Point mutations in a minibinder directed at a Porphyromonas DUF4878 protein

The target is a DUF4878 domain-containing protein from Porphyromonas: MFAGMMLTSCGGADPKEAAQAAVEAELAGDFEKLYSLLTTEDRDAVTLDSFNRHYSIPSDLADAMELIPEVKDAIKSEKFESQINGEAAVVTYFITLPDFSNMGSLSIADAQELLLVKGKKLSDMPAAIQQKIIDSVKANGVSTISHPKQMQLKREGDEWKVSMGLADQIQNNKRIRTVYDVAPITE

The starting design is a helical minibinder of 90 residues: DDDDVYSEILTIYLLVKSLQREVEKAKKNGADRKLLEKVLSLAKIARDLAREMIEEVEKKDGDEAVMEMLNKLLKDSKSIIRQTEELLAQ

Here is the predicted structure of the unmutated complex.
């Protein structure tokens, strides 16, 4: 027995720390870590392989993050606050995402060419257009939008675990909601 | 298929900002009528694309961040149309 580990220091994370760890795992793409942070109920509802099949980062956002490190660096989470009610907790926080509606400009000729590539990922655009977009981001920085989010947690032993309601989401053929999905659930 | 909404927003946004720049230049320095007619045509396309995307995103339980971006693009496109029509009317 480690006497130092048995002192009054918490053996489990508070709900804010657990929520933050889950968000950080998601932003890092560490889905094995994220899955390990889920409640037993969620892990019983879906396997890791099934979880990975239903989880996604929007592919055009992932593409932009890879090609423009400043886009990835602009994504963050902050202002974690918790409300604990017995063995349950709700953590609220803000996720900051790139605001693609506030970047630089192009010549009219180049802007007109964008209509030919509408809906293409950044990596699929003509190289000259890609470079002009990258240069605009470097010149102007990445504007961002912050959005409120919340997370449900349940205590399991000495730890707080994230409750995603995976059985319901998978059963209803819904995409697993992520930090990148900020739309309200209409229900 | 892919969720390419951010790439489309970026595309429409770059078009809108480029048109805004041309309108501002035209207000300050004047502009050739053919250029203003092109600006007007492209601004109407941007407006229509933003409207279409708003409808599509609403059908898919609306991404709040995406909806804010699209509403801004729609508003800006309408403003460009108005300003360009005023310039063309002299």
């Amino acid at each position: 027995m480690f006497a130092g580990m048995m002192l009054t220091s918490c053996g489990g994370a508070d709900p804010k720390e657990a929520a933050q760890a889950a968000v950080e795992a998601e932003l890092a793409g560490d889905f094995e870590k994220l899955y390990s942070l889920l409640t037993t109920e969620d892990r019983d509802a879906v396997t890791l392989d099934s979880f990975n099949r239903h989880y996604s980062i929007p592919s055009d956002l992932a593409d932009a993050m890879e090609l423009i490190p400043e886009v990835k660096d602009a994504i963050k989470s902050e202002k974690f606050e918790s409300q604990i009610n017995g063995e349950a907790a709700v953590v609220t926080y803000f996720i900051t995402l790139p605001d693609f509606s506030n970047m630089g400009s192009l010549s009219i000729a180049d802007a007109q060419e964008l209509l030919l590539v509408k809906g293409k990922k950044l990596s699929d655009m003509p190289a000259a257009i890609q470079q002009k977009i990258i240069d605009s981001v470097k010149a102007n920085g990445v504007s961002t939008i912050s959005h409120p989010k919340q997370m449900q947690l349940k205590r399991e032993g000495d730890e707080w675990k994230v409750s995603m309601g995976l059985a319901d989401q998978i059963q209803n053929n819904k995409r697993i909601r992520t930090v990148y999905d900020v739309a309200p659930i209409t229900e | 298929d892919d969720d390419d909404v951010y790439s489309e927003i970026l595309t429409i946004y770059l078009l809108v900002k480029s048109l805004q720049r041309e309108v501002e230049k035209a207000k300050k320095n004047g502009a050739d009528r053919k250029l203003l007619e092109k600006v007007l045509s492209l601004a109407k396309i941007a407006r229509d694309l933003a409207r279409e995307m708003i409808e599509e995103v609403e059908k898919k339980d609306g991404d709040e961040a995406v909806m804010e971006m699209l509403n801004k693009l729609l508003k800006d496109s309408k403003s460009i149309i108005r300003q360009t029509e005023e310039l063309l009317a002299q």

The site centres on a target loop running from Asp99 to Ser107, which offers both backbone groups and nonpolar side chains, including Phe100 and Met103. The following target helix adds Ile108, Ala111, Leu114 and Leu115, while Asp60, His147 and the loop around Asp181 provide more polar surroundings. The binder meets this surface mainly through its first helix, with support from the second and third.

All structures and binding effects described here are inferred by computation, and none has been observed experimentally. Each mutant is made from, and compared with, the best design so far, called the template.

(1) When p.Glu68Trp is introduced into the template, predicted binding declines. Glu68, in the binder's third helix, only grazes target Ile145 and His147. The mutant cannot be placed reliably on the target, so its contacts are unknown. A bulky indole may fit poorly where a flexible acid sat, but this remains conjecture, and Glu68 is kept.

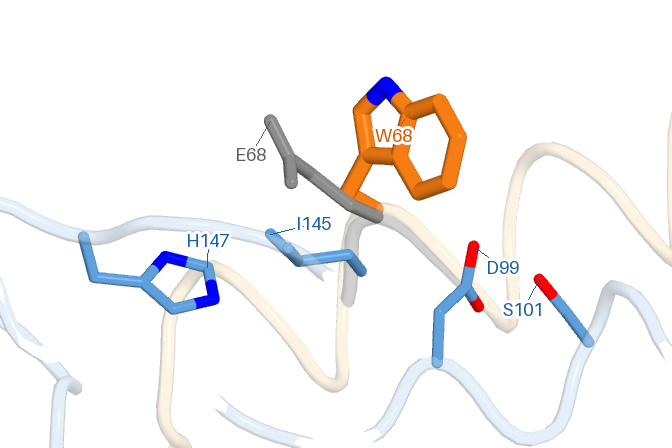
The p.Glu68Trp mutant laid onto the template's pose, with the old side chain in gray, the new one in orange, and target Asp99, Ser101, Ile145 and His147 in blue. Each close-up shows one of several predicted models, with close polar atoms joined by dashes; the text goes by what most predictions agree on, which may be fewer bonds.

(2) The computed outcome of p.Ile9Glu is a loss of target engagement. Ile9 lies in the binder's first helix and has no consistent target contact in this template, while the mutant yields no dependable bound arrangement. Contacts therefore do not explain the loss, although a charge may be costly in a place suited to a hydrocarbon side chain. Ile9 stays.

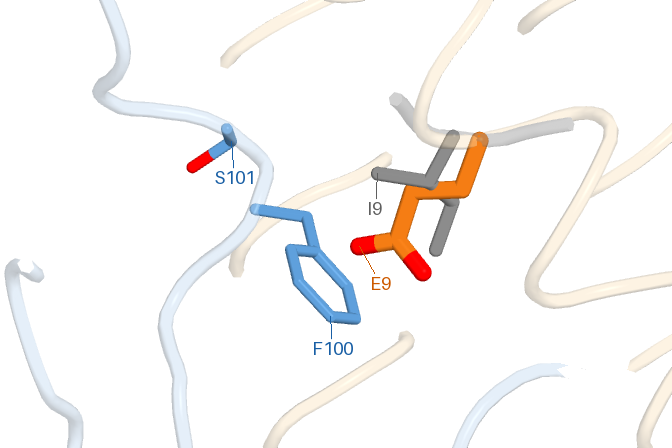
The p.Ile9Glu mutant laid onto the template's pose, beside target Phe100 and Ser101.

(3) With p.Asp4Gly, the binder is predicted to hold the target more firmly. Asp4, in the loop preceding the binder's first helix, places a negative charge close to target Asp60, whereas glycine merely brushes that residue. Relief of repulsion is the likely benefit, though added backbone freedom may contribute. Elsewhere, binder Asp63 comes to rest against target Asp181, binder Glu8 loses its packing and salt bridge with target Lys118, and binder Leu14 parts from target Leu114. This mutant becomes the template.

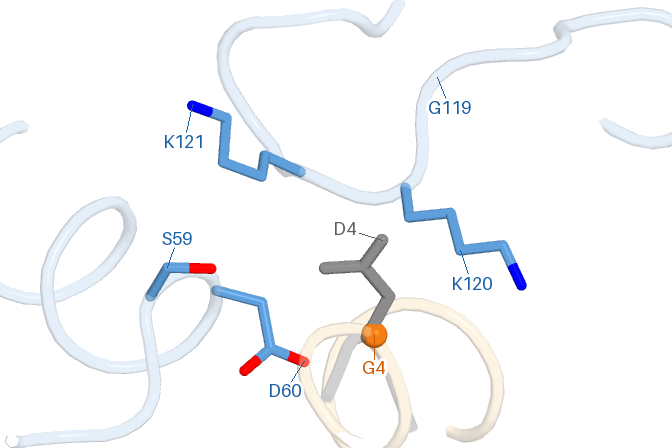
The p.Asp4Gly mutation with target Ser59, Asp60, Gly119, Lys120 and Lys121.

(4) According to the model, p.Asp61Trp probably leaves recognition of the target intact. The backbone of this binder loop residue exchanges a hydrogen bond to target Arg177 for one to Arg175, against which the new ring also lies. Binder Leu14 gains contact with target Ile133, but binder Leu10 and Asp63 lose their packing against target Phe100 and Asp181, respectively. The changes appear to offset one another, and the mutation is not retained.

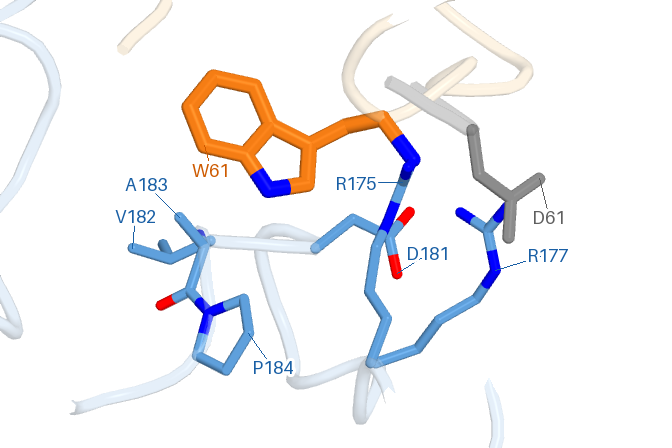
The p.Asp61Trp mutation with target Arg175, Arg177 and Asp181 to Pro184.

(5) When p.Asp3Thr enters the template, modelled binding holds steady. Asp3, in the binder's opening loop, hydrogen-bonds to target Ser59 and pairs backbone to backbone with target Asp60. Threonine keeps no persistent contact. Binder Lys72 meanwhile gains a hydrogen bond to target Ser101, and binder Leu10 leaves target Phe100. Bonds near a chain end may be worth little because water competes for them. The template is unchanged.

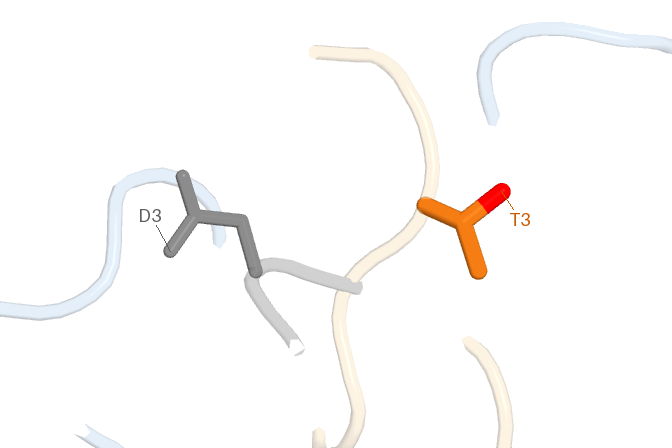
The p.Asp3Thr mutation, with the template laid onto the mutant's pose and no target residue near enough to be drawn.

(6) For p.Tyr6Trp, the predicted outcome is essentially no change in engagement. Tyr6, in the binder's first helix, nestles among target Pro58, Asp60, Leu61 and Phe100. Tryptophan preserves the backbone hydrogen bond to Asp60 and the packing against Asp60 and Phe100, but trades the other partners for target Ala64 and Pro98 as the binder shifts. The shift brings a salt bridge between binder Asp2 and target Arg175, while binder Leu15 and Leu19 lose contact with the target helix. The site seems to accommodate either aromatic ring, and Tyr6 is kept.

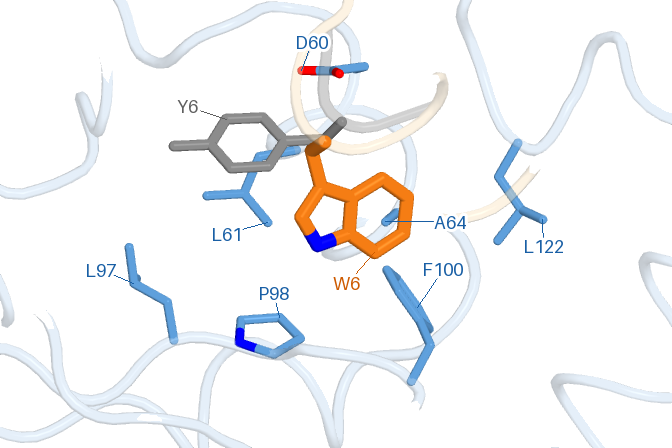
The p.Tyr6Trp mutation among target residues including Asp60, Leu61, Ala64, Pro98 and Phe100.

(7) With p.Tyr13Gly, the binder is expected to hold the target far more firmly. Tyr13 projects from the binder's first helix onto target Ser101, whereas glycine only skims target Ser101 and Gly104. Binder Lys17 now hydrogen-bonds to target Asn102 and lies against Gly104, and binder Leu14 reaches target Ile133. Packing of binder Leu10 on target Phe100 and of binder Ala65 on target His147 is lost, as is the salt bridge from binder Asp63 to target Lys149. Glycine usually destabilizes a helix, so the size of the gain suggests that the ring was keeping the target's central loop from settling against the binder. This mutant becomes the template, carrying p.Asp4Gly/p.Tyr13Gly.

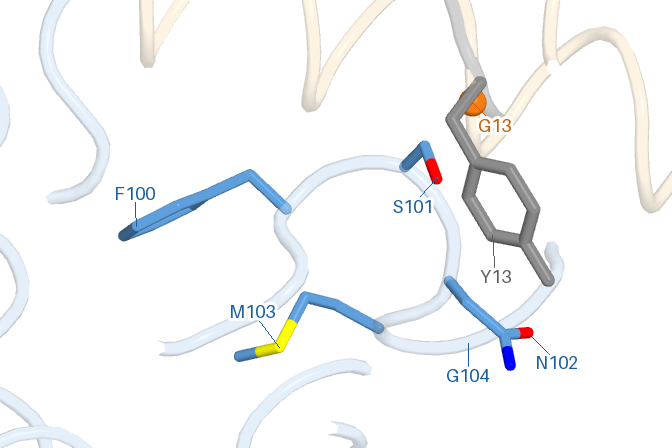
The p.Tyr13Gly mutation beside target Phe100 to Gly104.

(8) The model indicates that p.Ser18Leu probably impairs recognition. Ser18, in the binder's first helix, hydrogen-bonds to the backbone of target Leu106. Leucine instead presses against target Leu106, Ser107 and Ile108, with its own backbone bonded to target Ser105. Binder Leu10 gains packing, but binder Lys17, Leu19 and Lys38 lose their respective contacts with target Gly104, Ile108 and Gln112. A small hydroxyl that satisfies the target backbone apparently serves better than extra nonpolar bulk, and Ser18 remains.

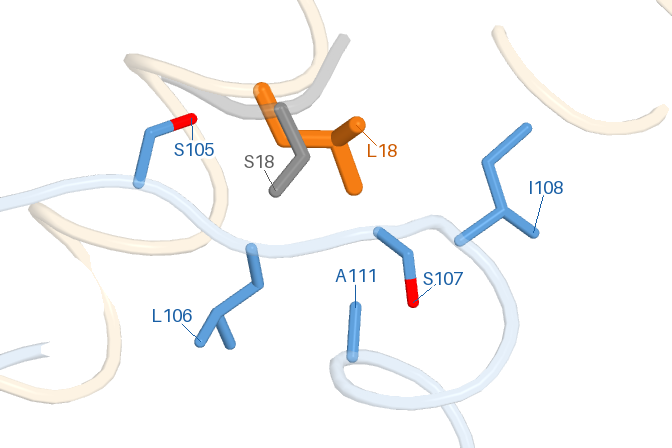
The p.Ser18Leu mutation with target Ser105 to Ile108 and Ala111.

(9) When p.Glu64Gln is made in the template, computed binding stays about level. Glu64, in the binder's third helix, shares a backbone hydrogen bond with target Val182 and rests against Val182 and Ala183. Glutamine lacks that bond and lies against target His147 and Val182, while binder Glu68 also gains packing against His147. The negative charge seems dispensable, but the mutation is not carried forward.

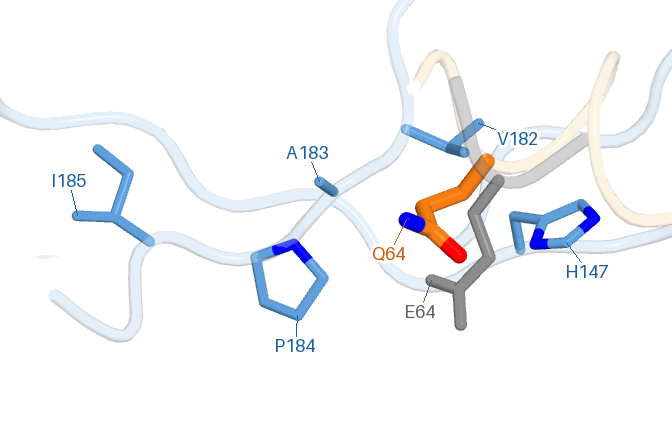
The p.Glu64Gln mutation with target His147 and Val182 to Ile185.

(10) The modelled result of p.Lys17Ser is no appreciable change in engagement. Lys17, in the binder's first helix, hydrogen-bonds to target Asn102 and runs along Gly104 and Ser105. Serine still touches target Ser105 and bonds to the backbone of Gly104. Further away, binder Asp63 exchanges its bond to target Val182 for a salt bridge with target Lys149. Long and short polar side chains both appear able to partner the central loop, and the template keeps Lys17.

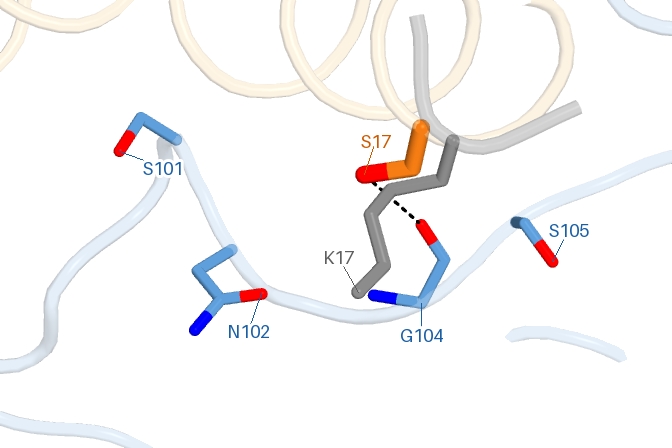
The p.Lys17Ser mutation with target Ser101, Asn102, Gly104 and Ser105.

(11) With p.Ile9Glu, now made in the template bearing both glycines, the binder is predicted to hold the target less firmly. Here binder Ile9 sits against target Phe100 and Ser101, which glutamate scarcely reaches. Binder Leu10 gains contact with target Phe100 and Ile133, but binder Leu14, Leu15 and Lys17 lose target Ser105, Ala111 and Gly104, respectively. A carboxylate is plausibly a poor neighbour for the phenyl ring, which would fit the loss in both backgrounds. Ile9 is again kept.

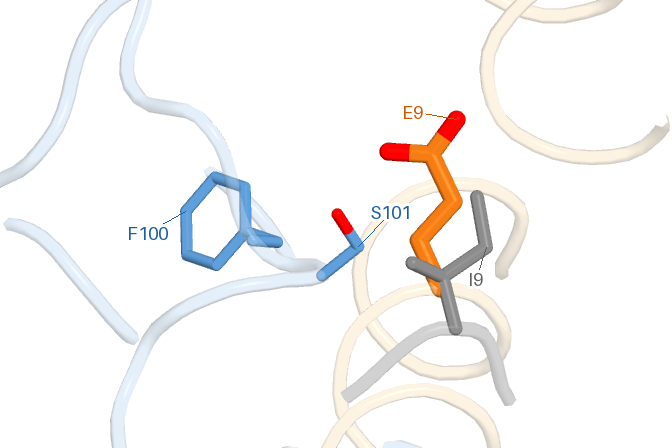
The p.Ile9Glu mutation beside target Phe100 and Ser101.

(12) In the model, p.Asp63Asn probably preserves recognition. Asp63, in a binder loop, touches the like-charged target Asp181 and hydrogen-bonds to the backbone of target Val182. Asparagine removes the repulsion and bonds to the backbone of target Tyr180 instead. The lost contacts may cancel the electrostatic relief, so neutralizing a pair of acids need not bring a gain. The template stands.

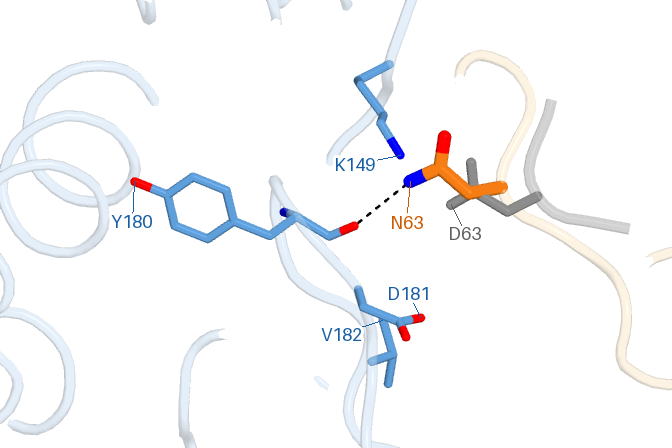
The p.Asp63Asn mutation with target Lys149, Tyr180, Asp181 and Val182.

(13) When p.Leu73Ile is introduced, predicted binding is much the same. Either isomer, in the binder's third helix, rests against target Ser101. Among the changes elsewhere, binder Asp1 gains a salt bridge to target Arg175, while binder Glu64 and Ala65 lose packing against target Val182. Side-chain branching seems to matter little here, and Leu73 is retained.

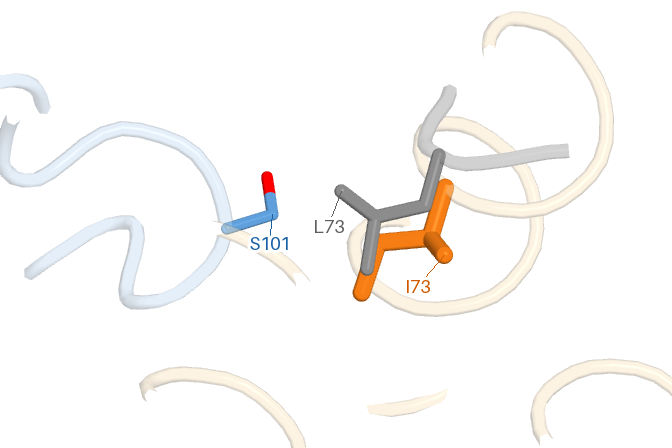
The p.Leu73Ile mutation beside target Ser101.

(14) The expected effect of p.Gly62Met on engagement is neutral. Gly62, in a binder loop, makes only glancing contact with target Pro184, whereas methionine lies along target Arg175. The backbone of binder Lys60 also bonds to Arg175, and the binder's opening loop gains hydrogen bonds to target Ser59 and Asp60. However, binder Asp63, Glu64 and Ala65 each give up an interaction with target Val182. The exchange appears even and is not adopted.

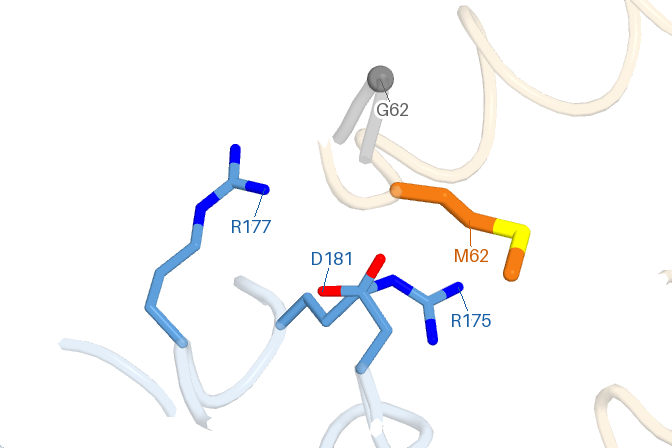
The p.Gly62Met mutation, with the template laid onto the mutant's pose, near target Arg175, Arg177 and Asp181.

(15) With p.Glu22Asp, the binder is computed to hold the target about as firmly. Both acids, late in the binder's first helix, lie against target Ile108. This contact apparently tolerates a side chain shorter by a methylene group, and Glu22 stays.

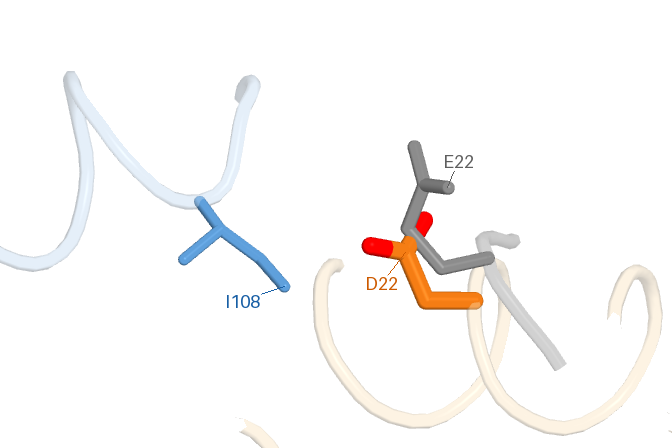
The p.Glu22Asp mutation beside target Ile108.

The best design overall is p.Asp4Gly/p.Tyr13Gly, which has a confidently modelled interface and is predicted to bind far better than the starting design: DDDGVYSEILTIGLLVKSLQREVEKAKKNGADRKLLEKVLSLAKIARDLAREMIEEVEKKDGDEAVMEMLNKLLKDSKSIIRQTEELLAQ

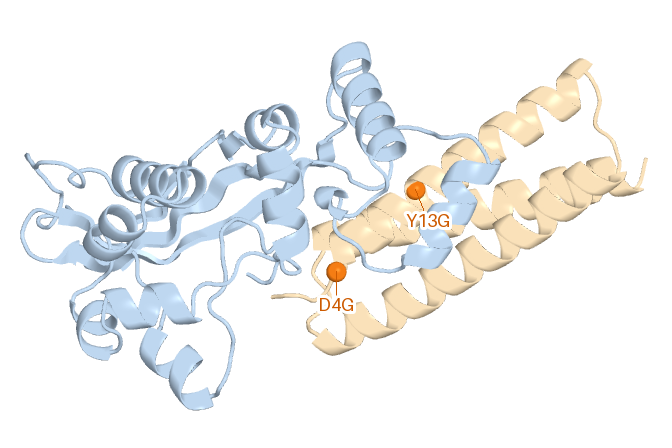
The whole final complex, with the target in pale blue, the binder in pale orange and the p.Asp4Gly/p.Tyr13Gly positions as orange spheres.

For this target, the predictions favor an interface carried by the binder's first helix. An aromatic residue at position 6 and nonpolar Ile9 meet target Phe100, while binder Val5, Tyr6 and Ser7 offer backbone hydrogen bonds to target Asp60. Binder Leu10, Leu14, Leu15 and Leu19 cover the central loop and adjoining helix, and binder Met69 and Lys72 engage target Asp99, although these roles rest on modelled contacts alone. Close to the central loop, the preferred binder residues are glycine at 13 and a small hydrogen-bonding serine at 18, with either lysine or serine at 17. Glycine is also preferred at 4.

The predictions disfavor an acid at binder positions 4 and 9, tyrosine at 13, leucine at 18 and tryptophan at 68, and are indifferent to the substitutions tried at 3, 22, 61 to 64 and 73. Above all, they favor leaving the target's central loop room to approach and giving its backbone polar partners.